Engineer: The target is a bacterial HIT domain-containing protein: MTDCVFCKIIKGDIPCAKVYEDDDVLAFDDIHPMAPVHVILIPKNHIATLMDVDASHTDIAGRLIAAAQHVAKIKKVADGGFRAVFNCNADGGQVVFHLHMHLLGGRKLEDQLG

The starting design is a 73-residue minibinder: SNEEREERYEKRFLEILKEYLENNGYLFDLEAFLEVIAEKVDDPEELEFVKKAAREFDEIMHYDSKPAQLNRQ

Predicted starting complex, target first:
Amino acid sequence: MTDCVFCKIIKGDIPCAKVYEDDDVLAFDDIHPMAPVHVILIPKNHIATLMDVDASHTDIAGRLIAAAQHVAKIKKVADGGFRAVFNCNADGGQVVFHLHMHLLGGRKLEDQLG
Amino acid sequence: SNEEREERYEKRFLEILKEYLENNGYLFDLEAFLEVIAEKVDDPEELEFVKKAAREFDEIMHYDSKPAQLNRQ
């Protein structure tokens, strides 16, 4: 049985193309990019879904947003624009149950969100 | 035990995956990866386990990479 794939990436068991890292957040390139820039941003602490974020998670949402600004600058999509997406549970399209933000950019993104 | 054997096979899968990703610019193609597995794994039981792990990994990562769509491929 495979444990959380993002926890394995944090531990170094699965390597990643690291884009940004601080004490709380790791950001890396998606191995199946859906846009010229497709970065995954994750908290280092395992939080399963967006609905599991609470007051005990000392502003992790803010830290993810701050990390996304760093990633956007590194990937040179801050001026042209990008889309930041959280999926939650099955109807939201979440497959890996470790909270993550998709950052997509590098081209004109399609208008349809769903 | 079966648990100890599966742990060894999982380690083998992760080792091959690490080498593959490092050699392929951190992009993943399932068919190419399965060919690499077939070249590196001689034991039939281990081979089938590692191929199954590769397919499961690809399915998870591939579907998760589609954040704006609910349809699966």

What does the site look like?

Analyst: It is mostly loops. The binder's first helix lies against target K8, I14 and P15, and its loop at 26–28 meets target P15–A17 and I31–P33. Its third helix runs from target V5 and F6 to V95, H100 and H102. Every structure here, like every gain, loss or tie, is computed rather than measured.

Engineer: What does the binder substitution F28W do?

Analyst: It makes binding less likely, by the model. This loop residue keeps its backbone hydrogen bond to target I31 but loses target H32, as does binder D58. The larger ring may fit poorly.

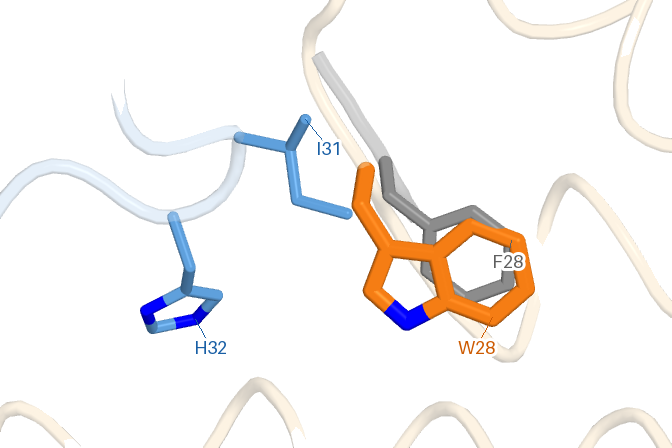
F28W beside target I31 and H32, with the old side chain gray, the new one orange and target residues blue. These views use one predicted model apiece and draw its polar contacts as dashes; the discussion ignores those that don't recur across predictions.

Engineer: And K18V/L27K/D64M?

Analyst: That variant is far less likely to bind, and the model cannot place it reliably. Originally, K18 meets target P15, L27 meets target P33, and D64 hydrogen-bonds to target V95, V96 and H100. Methionine cannot replace those bonds, though any of the substitutions could be responsible.

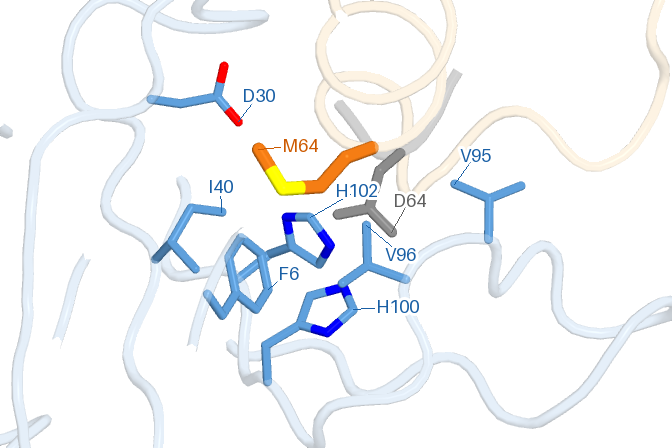
D64M among target V95, V96, H100 and H102.

Engineer: What about K18R?

Analyst: The model rates it more likely to bind, making it the current lead. On the first helix, arginine keeps the contact with target P15 and adds hydrogen bonds to the backbone of target G12 and D13. Its long, donor-rich side chain probably suits those exposed carbonyls.

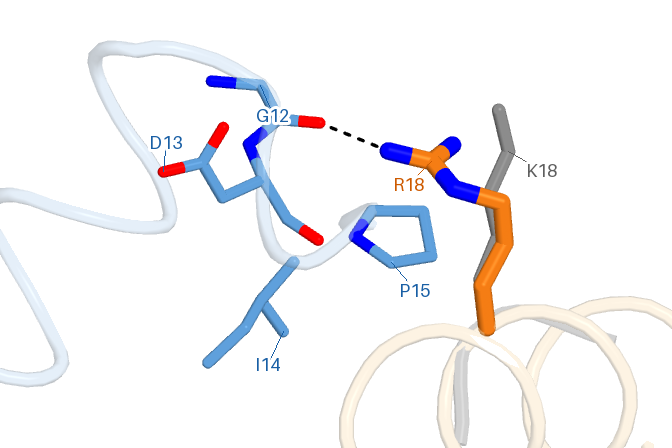
K18R near target G12, D13 and P15.

Engineer: How does Y26F/E59Y/I60L/Y63A fare on top of that?

Analyst: Predicted binding becomes more likely, and all four enter the current lead. F26 retains the contacts with target P15–A17. On the third helix, Y59 gains target V95 and L60 settles against target V5 and V96, while position 63 stays peripheral. Better hydrophobic coverage of these valines may help, but no substitution is isolated.

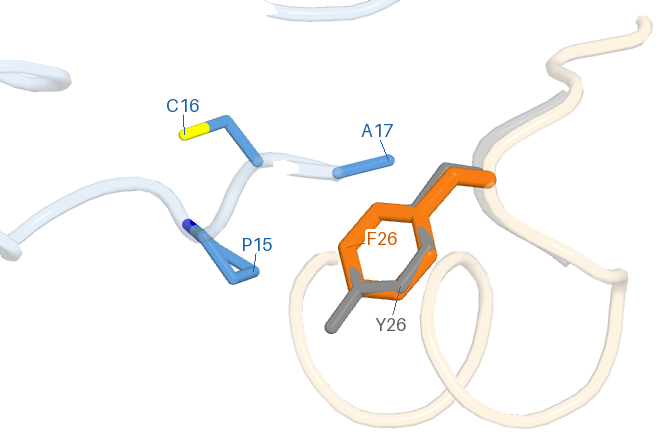
Y26F beside target P15, C16 and A17.

Engineer: What happens with F49Y?

Analyst: The modelled chance of binding is about the same, so F49 stays. Neither ring at this third-helix position holds a contact with the target.

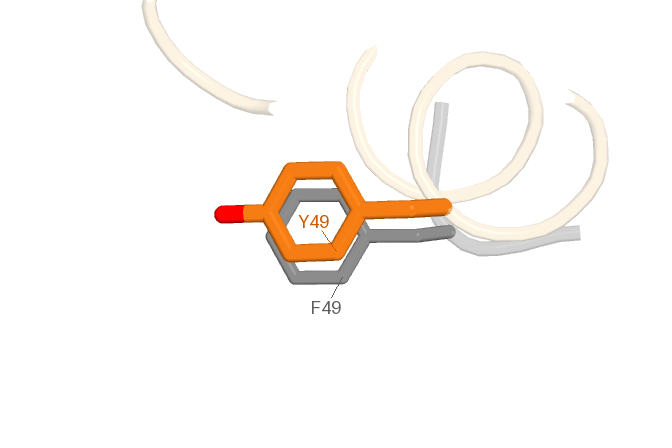
F49Y, with no target residue close enough to draw.

Engineer: And R18K/E56Q/D58N?

Analyst: This variant is less likely to bind, by the model. Position 18 loses its hydrogen bond to target G12, and third-helix positions 56 and 58 lose theirs to target M1 and H32. Undoing K18R plausibly contributes.

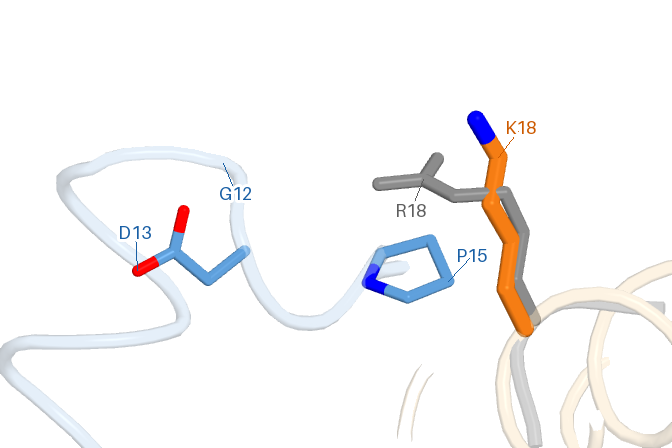
R18K near target G12, D13 and P15.

Engineer: What about E15K/F26G/E48A/E56Q?

Analyst: The model makes binding far less likely. Glycine gives up the ring that covers target P15–A17, and Q56 loses target M1, while positions 15 and 48 lie off the interface. The missing ring and a floppier loop are reasonable suspects.

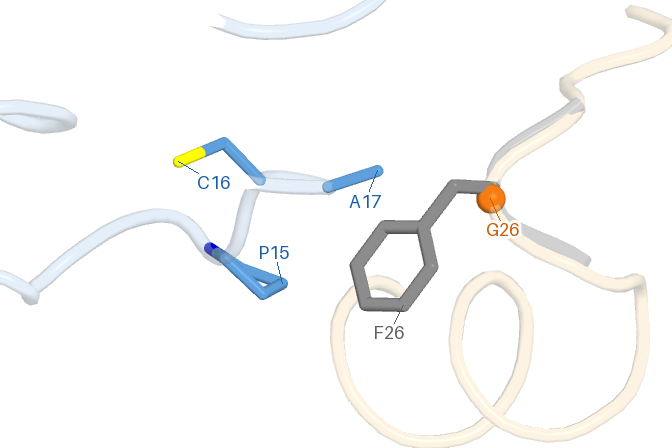
F26G beside target P15, C16 and A17.

Engineer: How does E10D/L14N/F26V do?

Analyst: It is predicted to be far less likely to bind. D10 adds contacts with target M1 and T2, but N14 trades hydrophobic target I14 for K8. V26 reaches only target C16, and binder F28 loses its backbone bonds to target I31 and H32. The new polar contacts apparently cannot compensate.

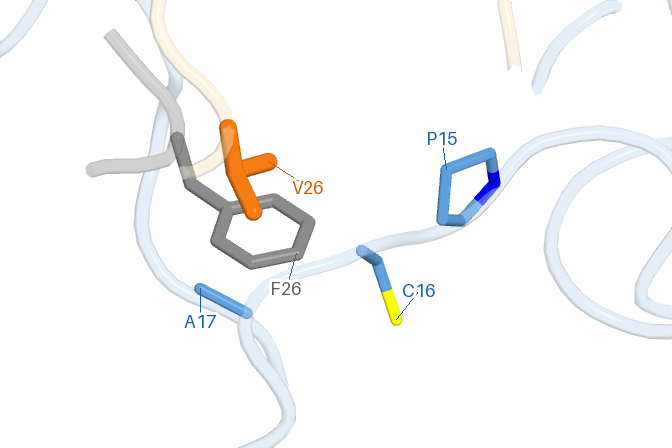
F26V beside target P15, C16 and A17.

Engineer: And F13E/L70F/Q73I?

Analyst: Binding is far less likely in the model. On the first helix, E13 loses the ring's contact with target M1, and binder L60 and M61 also shed contacts. In the tail, F70 only grazes target G114 and I73 stays free, so I suspect F13E.

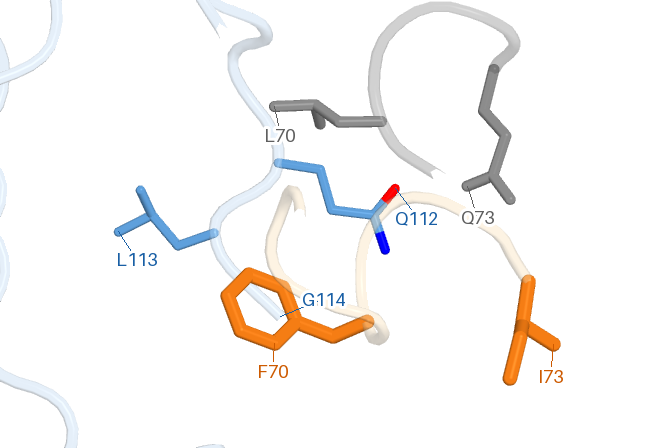
L70F and Q73I near target L113 and G114, with the old binder laid onto the new pose.

Engineer: What does L14R/L21Q/F28V/D64Y give?

Analyst: A variant far less likely to bind, by the model, with no dependable placement. It puts polar residues where leucines meet target I14 and P15, shrinks the side chain on target I31, and removes the carboxylate by target H100. Their effects cannot be separated.

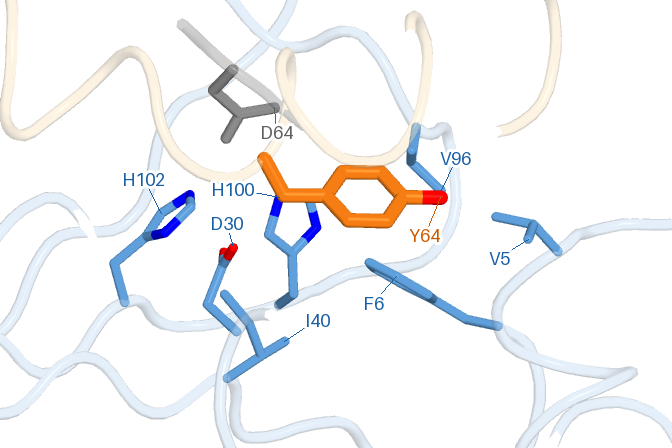
D64Y near target V96, H100 and H102, with the variant laid onto the earlier design's pose.

Engineer: How about R18K/F26Y/L60H?

Analyst: The prediction is that binding becomes less likely. Y26 preserves the ring's contacts, but K18 loses the bond to target G12, and H60 only brushes target V5 and V96. Those valines probably prefer leucine to the more polar histidine.

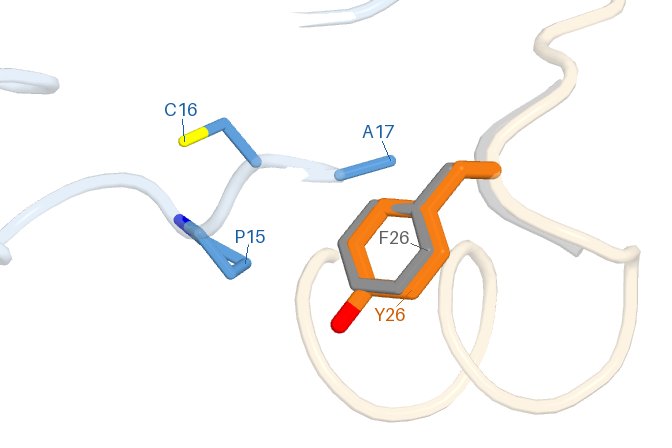
F26Y beside target P15, C16 and A17.

Engineer: And L27P/A63T/D64P?

Analyst: By the model, it is far less likely to bind. The binder shifts, and although T63 reaches target M34 and H38, P27 loses target P33 and P64 loses the aspartate's hydrogen bonds. Binder F28 also loses its backbone pairing with target I31, suggesting that the prolines distort the chain.

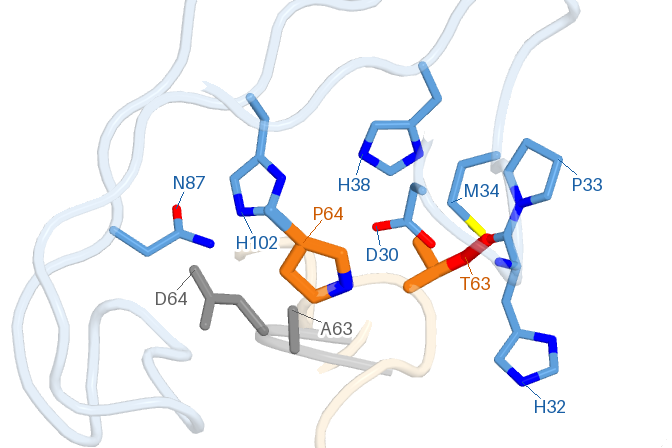
D64P and A63T near target M34, H38, N87 and H102.

Engineer: What does A63W do?

Analyst: It leaves the predicted likelihood of binding essentially unchanged, so A63 stays. Tryptophan reaches target M34, H38, V85, H102 and L104, but binder M61 loses target I9 and binder D64 loses its bond to target V95. Gains and losses may cancel.

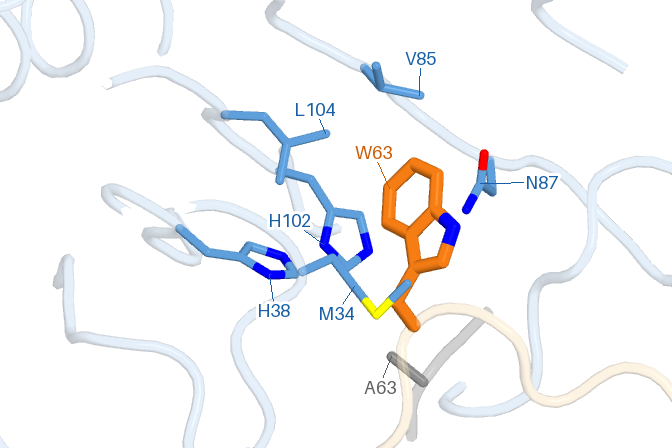
A63W near target M34, H38, V85, H102 and L104, with the old binder laid onto the new pose.

Engineer: And L14K/F57V/L60N/H62S?

Analyst: The model finds this variant far less likely to bind and gives it no trustworthy position. In the current lead, L14, F57 and L60 cover hydrophobic target residues including V5, I14, I31 and V96, while H62 hydrogen-bonds to target H32. Smaller or more polar replacements probably dismantle that patch.

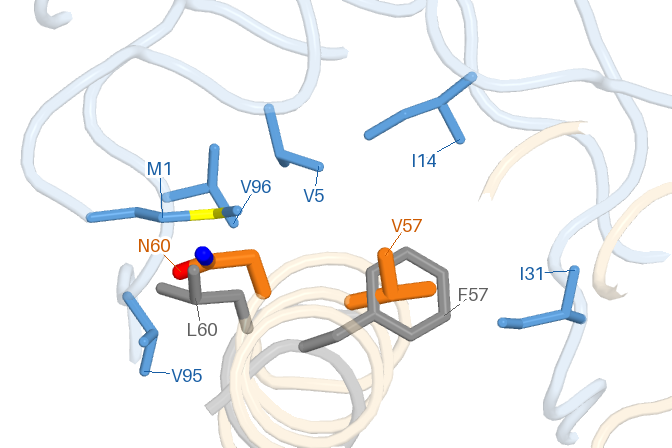
F57V and L60N near target V5, I14, I31 and V96.

Engineer: What about F26Y/D58N/A63G?

Analyst: It is about as likely to bind as the current lead, by the model, and is not kept. Y26 still covers target P15–A17, N58 still hydrogen-bonds to target H32, and position 63 has little contact to lose.

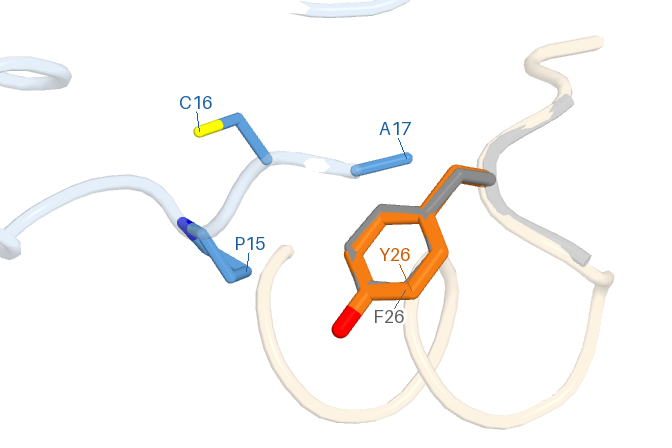
F26Y next to target P15, C16 and A17.

Engineer: And Q73E?

Analyst: The model shows no real change, and Q73 stays. The binder's terminal residue has no lasting target contact, charged or neutral.

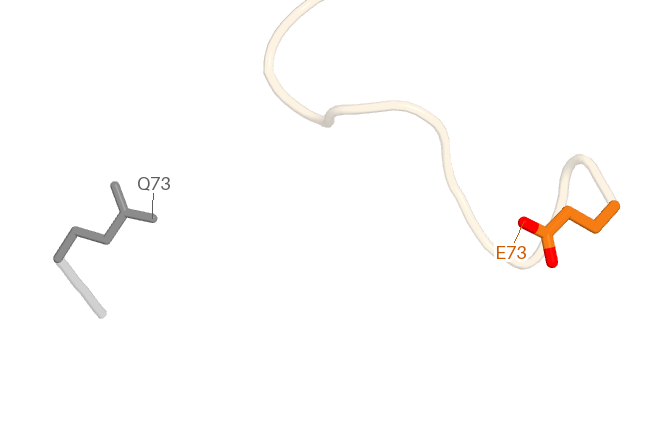
Q73E, with the old binder laid onto the new pose and no target residue close enough to draw.

Engineer: How does D64W fare?

Analyst: Tryptophan is predicted to make binding less likely. It rests against target M34, V85, H102 and L104, but forfeits hydrogen bonds to target N87, V95, H100 and H102. A small hydrogen-bond acceptor seems to suit this polar pocket better than bulk.

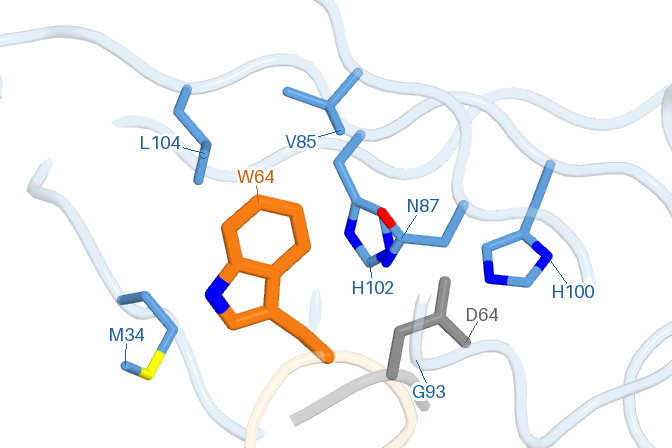
D64W among target M34, V85, N87, H100 and H102.

Engineer: What about A53L/D58H/R72Q?

Analyst: This variant is more likely to bind, by the model, and becomes the current lead. On the third helix, L53 meets target M1, which alanine only grazes, and binder E10 gains target M1 and T2. H58 and binder F28 lose target H32, while Q72 stays free. A closer fit around the target's N-terminus may outweigh those losses, though no single substitution can take credit.

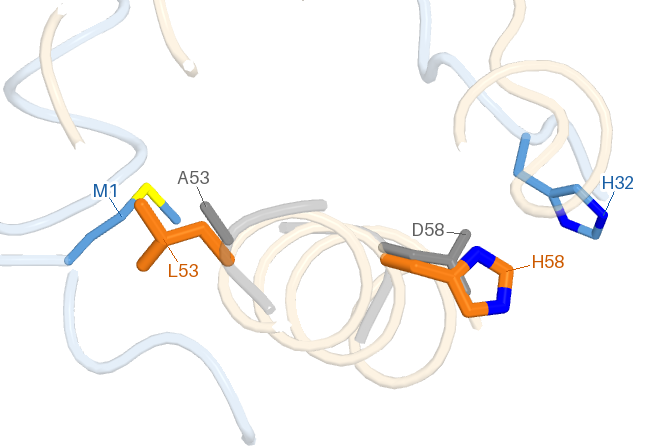
A53L and D58H near target M1 and H32.

Engineer: And F26Y alone?

Analyst: Modelled binding is about equally likely, so F26 stays. Both rings cover target P15–A17, and the hydroxyl appears to matter little.

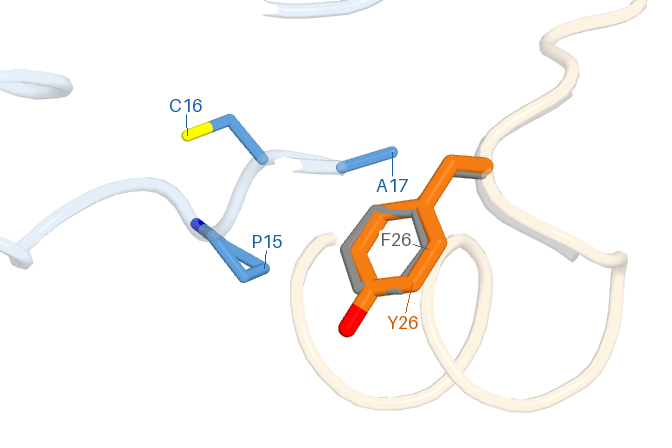
F26Y against target P15, C16 and A17.

Engineer: Which design comes out best overall?

Analyst: The one carrying K18R/Y26F/A53L/D58H/E59Y/I60L/Y63A/R72Q. The model is confident in its interface and rates it far more likely to bind than the start. Its sequence is: SNEEREERYEKRFLEILREYLENNGFLFDLEAFLEVIAEKVDDPEELEFVKKLAREFHYLMHADSKPAQLNQQ

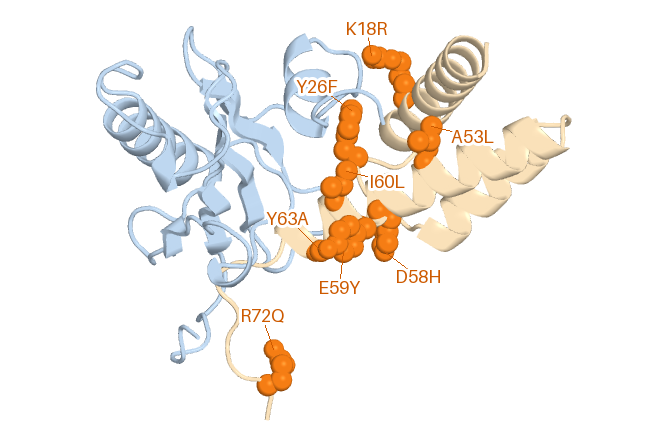
The final complex, with the target pale blue, the binder pale orange and side chains that differ from the start as orange spheres.

Engineer: So what does this target want from a binder?

Analyst: Single substitutions give the clearest guidance. The predictions favor arginine over lysine at 18, reaching the target's G12 backbone, and aspartate over tryptophan at 64, by target H100 and H102. They prefer phenylalanine to tryptophan at 28, against target I31, and accept phenylalanine or tyrosine at 26, over target P15–A17.

Grouped substitutions suggest, less firmly, that they also favor a broad hydrophobic face: F13 and L53 on target M1, L14 and L21 on target I14 and P15, F57 on target V5 and I31, and Y59 and L60 on target V95 and V96. The changes at 49, 63 and 73, taken singly, bring no predicted gain. The predictions argue against making that face polar, removing the ring at 26, putting prolines at 27 and 64, or trading the hydrogen bonds of binder D64 for bulk.